Q: The target is a winged helix DNA-binding domain-containing protein from Streptomycetaceae: MNGLDPILHQPTRLTVLAFLSGCQEAEFSVVRDYCQVSDSVLSKTAAGLEAAGHLRARKGYVGKRPRTWLSATPQGRAALAAHLAALQRLVATAEAAGSASGRASDAVSGAEPEPGSAGADG

The starting binder is an antibody Fv: VH: QVQLVQSGAEVKKPGASVKVSCKASGYTFTKYAMHWVRQAPGQGLEWMGRIFPIDGVTKYAPRLQDRVTMTRDTSTSTVYMELSSLRSEDTAVYYCARDFNDESGYWGQGTTVTVSS VL: DVVMTQSPLSLPVTLGQPASISCKSSQSLYSEYYGTDLNWFQQRPGQSPRRLIYEVDSRASGVPDRFSGSGSGTDFTLKISRVEAEDVGVYYCMQTSGLNYTFGQGTRLEIK

Predicted starting complex, target first:
């Protein structure tokens, strides 16, 4: 569409993957607290990212206690980087278009009292 | 050696604000959440909220959400808790504590805030 | 928010005798993702709190083995097998399973 990854074009999914890209592995509860979401929201988010191949959930035990660790996969890190690049391009394109519209008020072709204009690129 | 050193005692009037600092040392400051907990005289402990120092993301206890602000300065490894519109029931010892989700148990020494007319 | 209810609130104990403190939560603290995040803290007179027990029954570093925790779901217990003079203080349970952390009211342990 505009190069954005539909998997990552959701705030919680993006936040989870970005957090995990900043570390090797994180416990489920740490990710929950950072993202400020419930267990069920995080579980659903992680499942969606895992199904897309962007996240790995590692389940195990510490003693008799269940533990879930989350990590970004190499594919997930690459997908995040590509999504961020697409966002950066979107912003840069829109800023350029806005700057160009300022030049439209200088249009010489008007010869009328209209201000601004096209002409020079800023 | 992990240390959390808090600013000194404060005396305030009702309606004022107070800002308490907590300087961390002995660990990677941005890696762990910092919590604030308070204790009114003769009363129990009340969790006020937490901040993630890496980016300043916060969560506040609902009772305090309209009056509390937590910030940090990564260059000095310091977190701040500001409580506005002070009332007499805000008289308490205020503690910072590092992350409760691991086995660590690091607490600051406490800061007494007294609100009196 | 999860309400944590301690009993008793005051606990006079003879030196050398056992002590037991109950903590009940308004909802289960169990999670299939991280187990049960139930903690016990000790606050000696004039001091900051320190963690005694994490994850229901795991002793924090430097905590004597006379302290033990147990329980599951909504019902938890801290036990001291033989109370010593240095155990005087207030004991709190705390849950970190929810988004908002909450403490019990505290149990004051005194030597009678």
């Amino acid at each position: 569409m505009n190069g954005l990854d539909p998997i990552l074009h959701q705030p919680t999914r993006l936040t989870v993957l970005a957090f995990l890209s900043g570390c090797q592995e994180a416990e489920f509860s740490v990710v929950r607290d950072y993202c400020q979401v419930s267990d069920s929201v995080l579980s659903k988010t992680a499942a969606g990212l895992e199904a897309a191949g962007h996240l790995r959930a590692r389940k195990g035990y510490v003693g008799k206690r269940p533990r879930t660790w989350l990590s970004a996969t190499p594919q997930g890190r690459a997908a995040l980087a590509a999504h961020l690049a697409a966002l950066q391009r979107l912003v840069a394109t829109a800023e350029a278009a806005g700057s160009a519209s300022g030049r439209a008020s200088d249009a010489v072709s008007g010869a009328e009292p209209e201000p601004g204009s096209a002409g020079a690129d800023g | 050696q992990v240390q959390l050193v808090q600013s000194g005692a404060e005396v305030k009037k009702p309606g004022a604000s107070v800002k308490v600092s907590c300087k961390a040392s002995g660990y990677t400051f941005t890696k762990y959440a910092m919590h604030w907990v308070r204790q009114a005289p003769g009363q129990g402990l009340e969790w006020m909220g937490r901040i993630f120092p890496i980016d300043g993301v916060t969560k506040y206890a609902p009772r305090l959400q309209d009056r509390v602000t937590m910030t940090r300065d990564t260059s000095t490894s310091t977190v701040y808790m500001e409580l506005s519109s002070l009332r007499s029931e805000d008289t308490a010892v205020y503690y910072c504590a590092r992350d409760f989700n691991d086995e660590s148990g690091y607490w600051g020494q406490g800061t007494t805030v007294t609100v009196s007319s | 928010d999860v309400v944590m209810t301690q009993s008793p609130l005051s606990l006079p104990v003879t030196l050398g005798q056992p002590a037991s403190i109950s903590c009940k939560s308004s909802q289960s603290l169990y999670s299939e993702y991280y187990g049960t995040d139930l903690n016990w803290f000790q606050q000696r007179p004039g001091q900051s709190p320190r963690r005694l027990i994490y994850e229901v029954d795991s002793r924090a570093s430097g905590v004597p083995d006379r302290f033990s925790g147990s329980g599951s779901g909504t019902d938890f217990t801290l036990k001291i097998s033989r109370v010593e003079a240095e155990d005087v203080g207030v004991y709190y349970c705390m849950q970190t399973s929810g988004l908002n952390y909450t403490f019990g009211q505290g149990t004051r342990l005194e030597i009678k």

Where do they meet?

A: The Fv covers the target's helical residues from F28 to Y34, the Q36 to S38 loop, helical D39 and S43, and a strand from R65 to T68. Binder residues carry the label VH or VL, and numbering runs sequentially along each chain, not by an antibody scheme. Every structure and outcome here is a computed prediction, with nothing measured in an assay.

Q: VL L99, in CDR-L3, rests against target Q36 and V37. Does L99W give better affinity than the starting design, our reference?

A: No, predicted affinity is far poorer. The candidate has no reliable modelled pose, so its contacts are unknown. Tryptophan may be too bulky for the space beside this target loop.

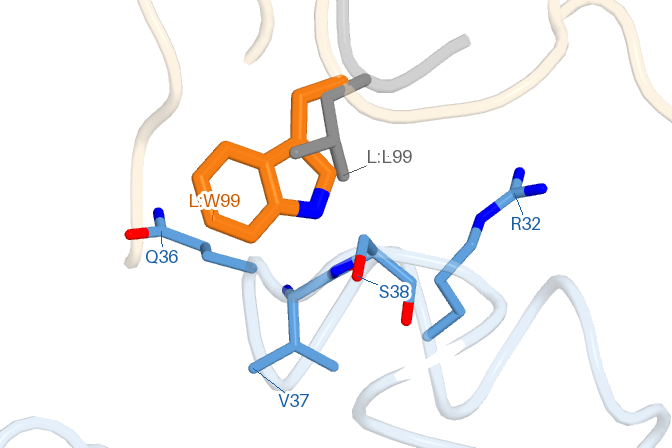
VL L99W near target R32, Q36, V37 and S38, with the old side chain gray, the new one orange and the target's residues blue. Only one of the repeated predictions is pictured each time, with dashes for its possible hydrogen bonds; only those that persist from model to model count as bonds in the text.

Q: VL Y33, in CDR-L1, lies against target F28, S43 and T68, hydrogen-bonding to S43 and pairing backbones with T68. How does Y33F rank?

A: About level with the reference in predicted binding, so tyrosine stays. Phenylalanine keeps the packing and backbone pairing and also touches target D39, but loses the bond to S43. That suggests the hydroxyl is dispensable.

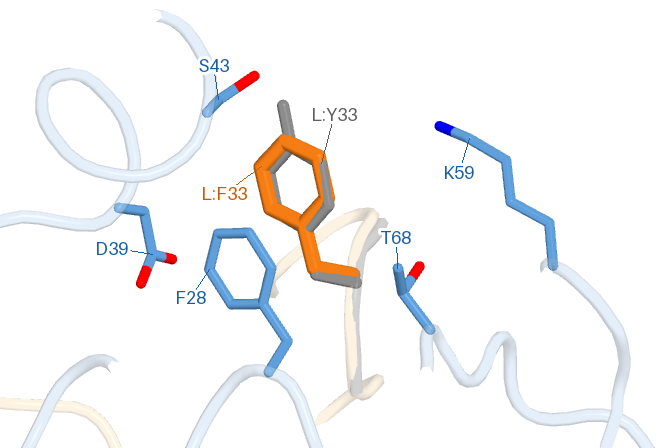
VL Y33F with target F28, D39, S43, K59 and T68.

Q: VL G35, also in CDR-L1, shares a backbone hydrogen bond with target P66. What is the expected effect of G35L?

A: It is expected to diminish binding greatly, and the complex cannot be placed with confidence. Glycine has no side chain and allows unusual backbone angles, and either property could help this loop approach the target strand.

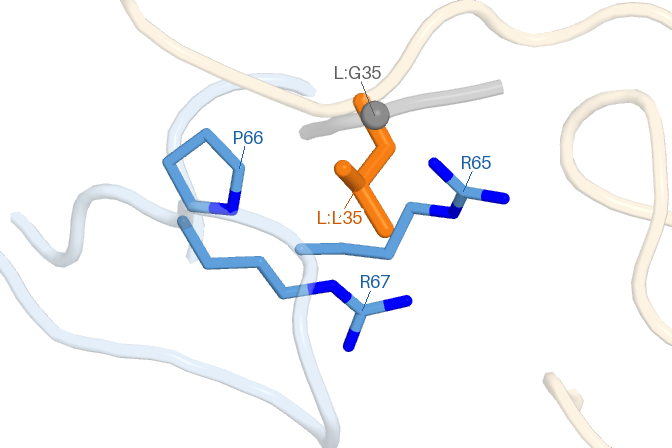
VL G35L beside target R65, P66 and R67.

Q: Back at VL L99, the leucine against target Q36 and V37, does L99Y weaken or strengthen the grip?

A: It weakens the predicted grip, and no dependable pose emerges. With both tyrosine and tryptophan below leucine, this spot seems to suit a smaller aliphatic side chain better than an aromatic one.

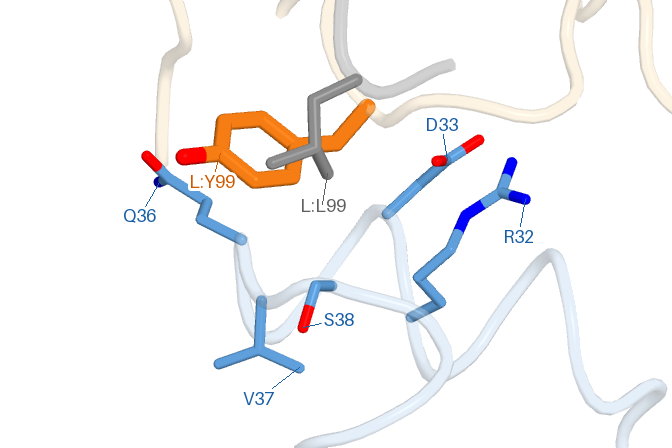
VL L99Y with target R32, D33, Q36, V37 and S38.

Q: VH D55, in CDR-H2, touches target Y34 and hydrogen-bonds to it. Does D55I improve affinity?

A: No, computed affinity is about equal, and the reference stands. Isoleucine keeps the packing without the hydrogen bond. VH I54 now touches target Y34, the VH K59 backbone bonds to target Q36, and VL Y101 leans on target D33, while VH R50 loses its salt bridge to that aspartate. The gains and losses may cancel.

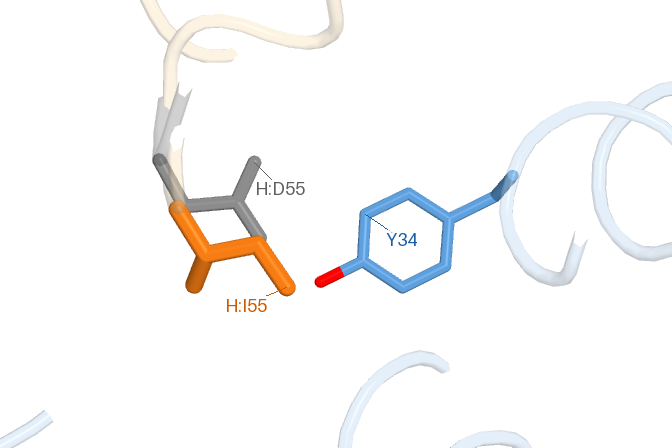
VH D55I next to target Y34.

Q: Where does VL Y33L rank, with leucine replacing the ring that meets target F28, S43 and T68?

A: Far below the reference in the predictions, with no trustworthy pose. Since phenylalanine is tolerated, hydrophobicity alone appears insufficient. A flat ring probably fits this surface in a way that a branched side chain cannot.

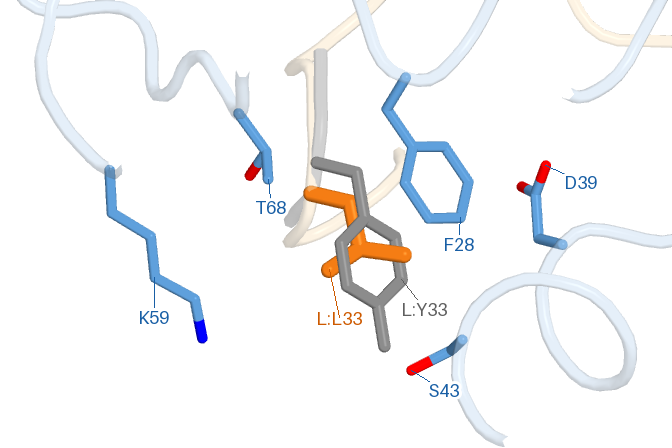
VL Y33L among target F28, D39, S43, K59 and T68.

Q: VH D55Q puts a neutral amide in place of the aspartate bonded to target Y34. What effect is expected?

A: Essentially none, so aspartate is kept. Glutamine still hydrogen-bonds to target Y34, though it no longer nestles against it, and VH V57 picks up contact with target Q36. Together with the isoleucine candidate, this suggests that the negative charge matters little.

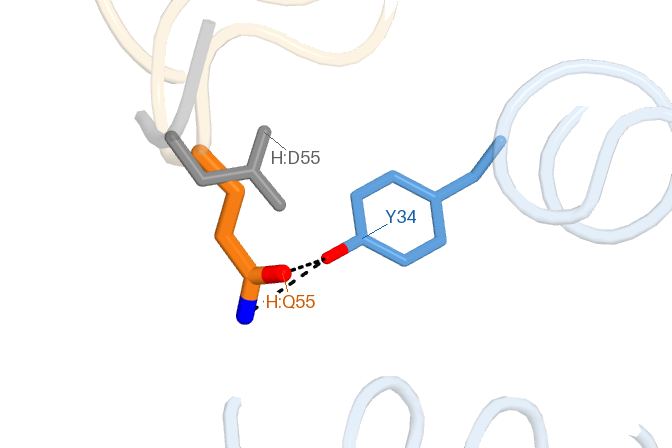
VH D55Q alongside target Y34.

Q: VH N101, in CDR-H3, hydrogen-bonds to target D33. Does N101L loosen or tighten the grip?

A: It tightens the modelled grip, and this candidate becomes the reference. Leucine gives up the bond and settles against target S29 and V30, while VL Y101 gains packing against target D33. Covering that helical patch is probably worth more than the lost bond, especially as the aspartate has other polar partners in VH R50 and VL Y101.

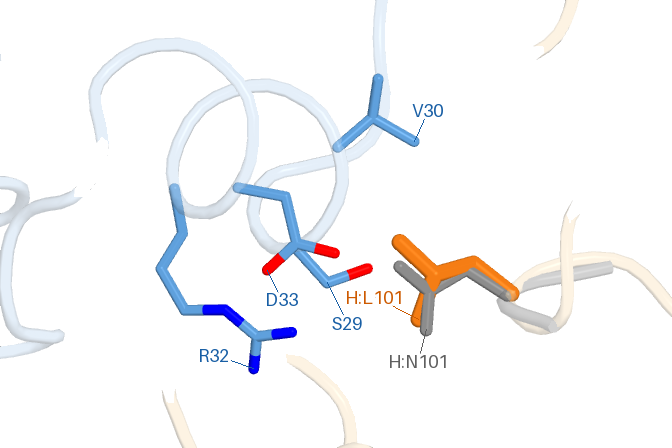
VH N101L with target S29, V30, R32 and D33.

Q: VL G98, in CDR-L3, only grazes target R32. Does adding G98P give better affinity?

A: No, predicted affinity is poorer. Proline makes contact with target R32 and S38, but the neighbouring VL S97 loses its backbone hydrogen bond to that arginine. The rigid ring may bend the loop away from a useful shape, costing more than the added packing returns.

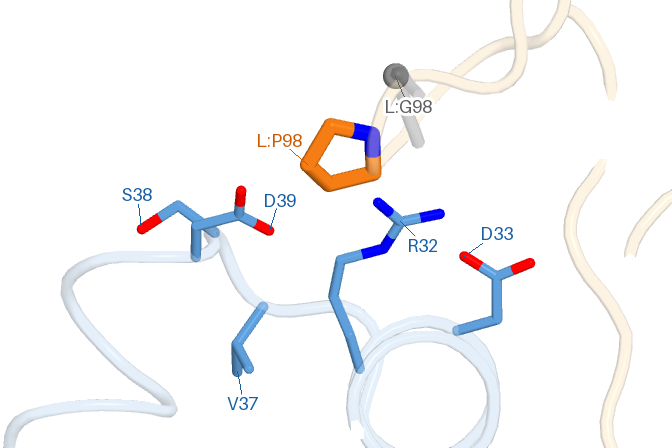
VL G98P near target R32, D33, V37, S38 and D39.

Q: VH L101 now covers target S29 and V30. How does L101S compare with the reference?

A: It ranks below it in predicted binding. Serine holds no consistent contact with the target and is probably too short and polar to cover the patch. That supports the idea that leucine contributes through nonpolar packing.

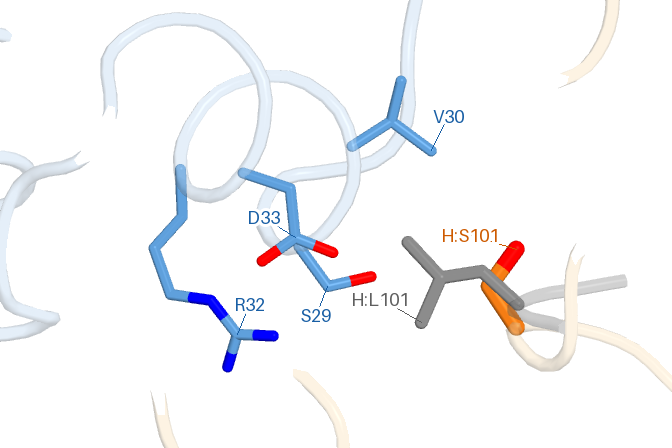
VH L101S beside target S29, V30, R32 and D33.

Q: VL T96, in CDR-L3, hydrogen-bonds to target R32 through its backbone. What should be expected of T96E?

A: Binding is expected to fall sharply. The pose is too uncertain for contacts to explain why. Glutamate might seem a natural partner for arginine, but a backbone bond does not mean that the side chain points at the target. The charge may instead land somewhere unfavorable within the Fv.

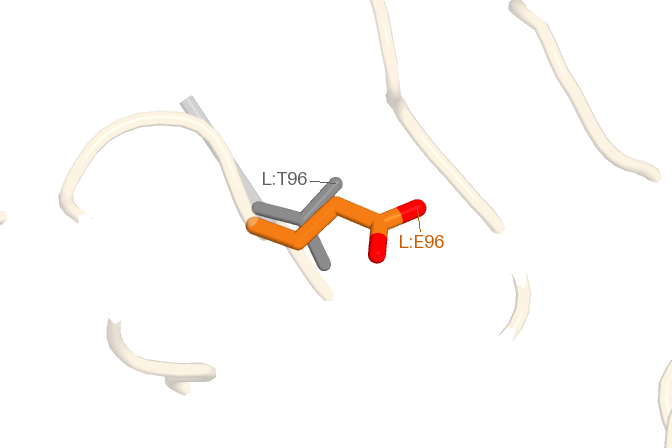
VL T96E laid onto the earlier design's pose, with no target residue close enough to be drawn.

Q: VH V57, in CDR-H2, sits against target Y34. Does V57R weaken or strengthen the hold?

A: Neither, the predicted hold is essentially unchanged, and valine stays. Arginine keeps the packing and adds a hydrogen bond to the backbone of target Y34, while VL Y101 stops leaning on target D33. The new bond may barely repay the cost of ordering a long, flexible side chain.

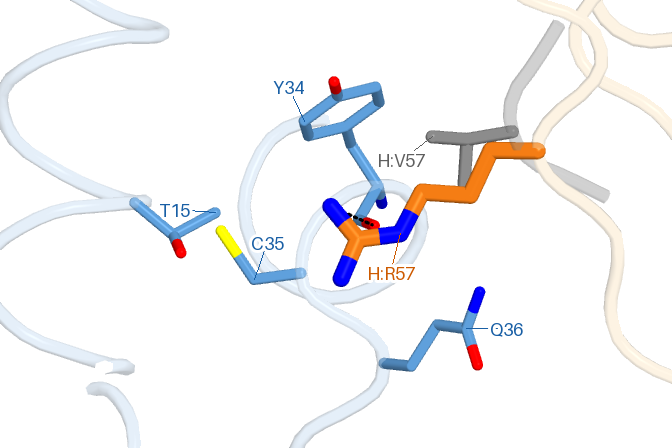
VH V57R with target T15, Y34, C35 and Q36.

Q: In the present reference, VL G35 just brushes target P66 and R67. Does G35L give better affinity in this background?

A: No, computed affinity is again far poorer, with no credible pose. The penalty appears with either asparagine or leucine at VH 101. Since the glycine's contact is so light, its value probably lies in loop shape or clearance.

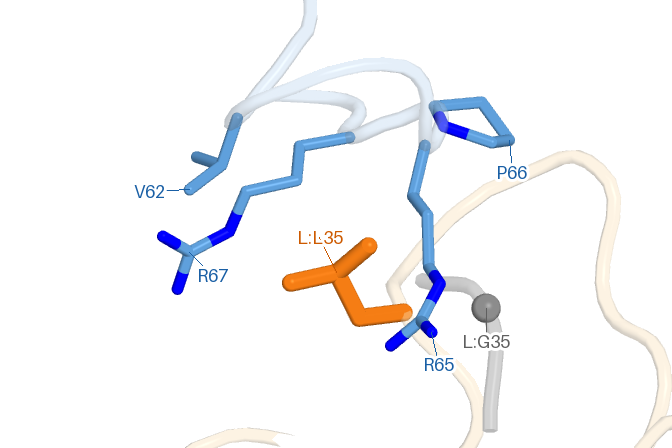
VL G35L near target V62, R65, P66 and R67.

Q: VL Y34, in CDR-L1, contacts target F28, S29 and D39, hydrogen-bonds to R32 and D39, and bonds to R67 through its backbone. Where does Y34S rank?

A: Below the reference in modelled binding. Serine only skims target S29, P66 and R67. It keeps a hydroxyl, but apparently lacks the reach to deliver it to target R32 and D39, and it has no ring for packing.

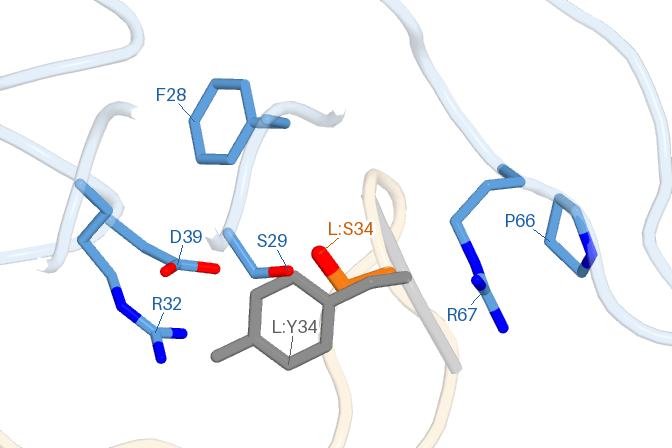
VL Y34S among target F28, S29, R32, D39, P66 and R67.

Q: Returning to VL T96 and its backbone bond to target R32, what is the expected effect of T96W?

A: It is expected to diminish binding. Tryptophan reaches target S29, but the bond to R32 is gone. Packing is also lost between VH R50 and target D33, VH V57 and target Y34, and VH L101 and target S29. The large ring may nudge VH off the helix. Given the glutamate result too, a small, uncharged residue seems to fit best.

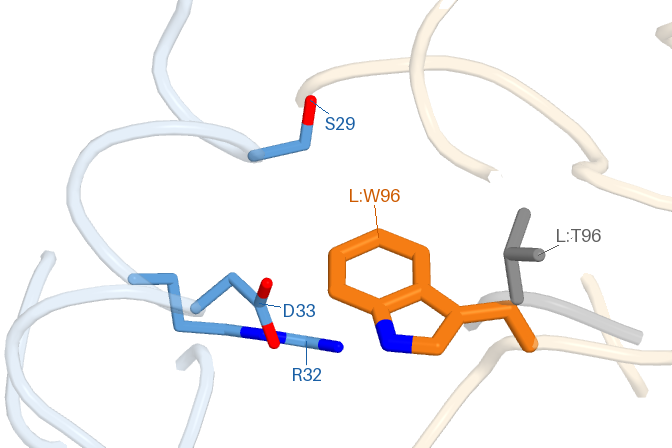
VL T96W with target S29, R32 and D33.

Q: VL Y33 still meets target F28, S43 and T68, with hydrogen bonds to the latter two. Does Y33H weaken or strengthen the grip?

A: It strengthens the predicted grip, and the mutation joins the reference. Histidine lets go of target S43, keeps the packing against F28 and T68 and the backbone pairing, and adds a hydrogen bond to T68. VL E32 gains a salt bridge with target K59, and VL S58 regains a hydrogen bond to target R65. Histidine likely preserves the flat face that tyrosine and phenylalanine share and leucine lacks, while offering a well-placed polar atom.

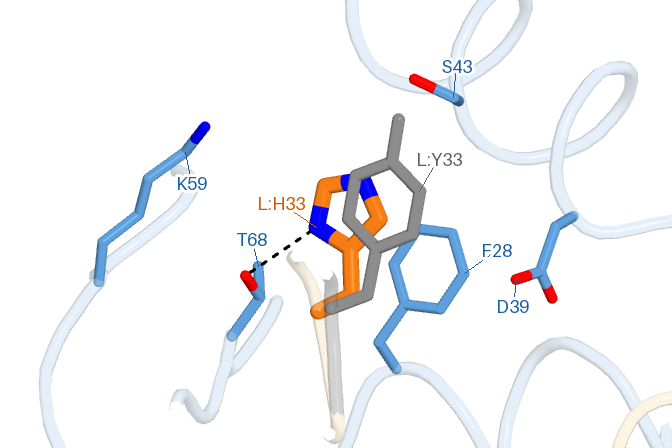
VL Y33H beside target F28, D39, S43, K59 and T68.

Q: Which design is best overall?

A: The one carrying VH N101L and VL Y33H. Its predicted binding is far better than the starting design's, though the modelled interface is only moderately confident.

Its sequence is: VH: QVQLVQSGAEVKKPGASVKVSCKASGYTFTKYAMHWVRQAPGQGLEWMGRIFPIDGVTKYAPRLQDRVTMTRDTSTSTVYMELSSLRSEDTAVYYCARDFLDESGYWGQGTTVTVSS VL: DVVMTQSPLSLPVTLGQPASISCKSSQSLYSEHYGTDLNWFQQRPGQSPRRLIYEVDSRASGVPDRFSGSGSGTDFTLKISRVEAEDVGVYYCMQTSGLNYTFGQGTRLEIK

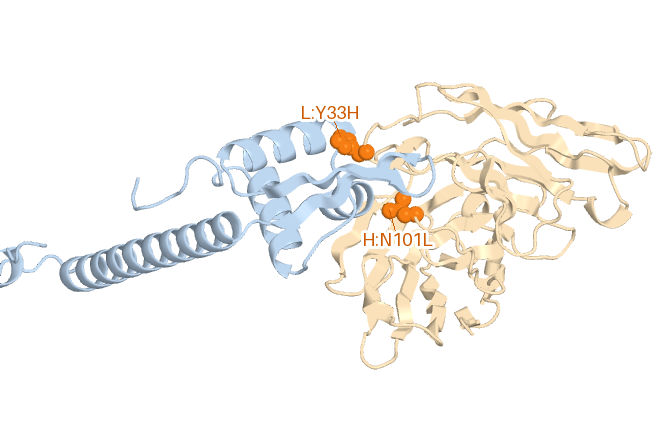
The whole final complex, with the target pale blue, the binder pale orange, and the side chains from VH N101L and VL Y33H as orange spheres.

Q: What does this target want from a binder?

A: The predictions favor rings in CDR-L1: histidine at VL 33 against target F28 and T68, and tyrosine at VL 34 reaching target R32 and D39, followed by glycine at VL 35. They also favor leucine at VH 101 over target S29 and V30, and at VL 99 against target V37.

Charge pairing surrounds these contacts in the model, although no candidate tests it directly. VH R50 meets target D33, while VL E32, E55 and D57 face the target's basic K59, K64, R65 and R67. VH 55 and 57 tolerate the replacements tried, without gain.

The predictions argue against leucine at VL 33 or 35, serine at VL 34 or VH 101, and large aromatics at VL 99. They also disfavor glutamate or tryptophan at VL 96 and proline at VL 98, where CDR-L3 appears to need its backbone positioned to hydrogen-bond with target R32.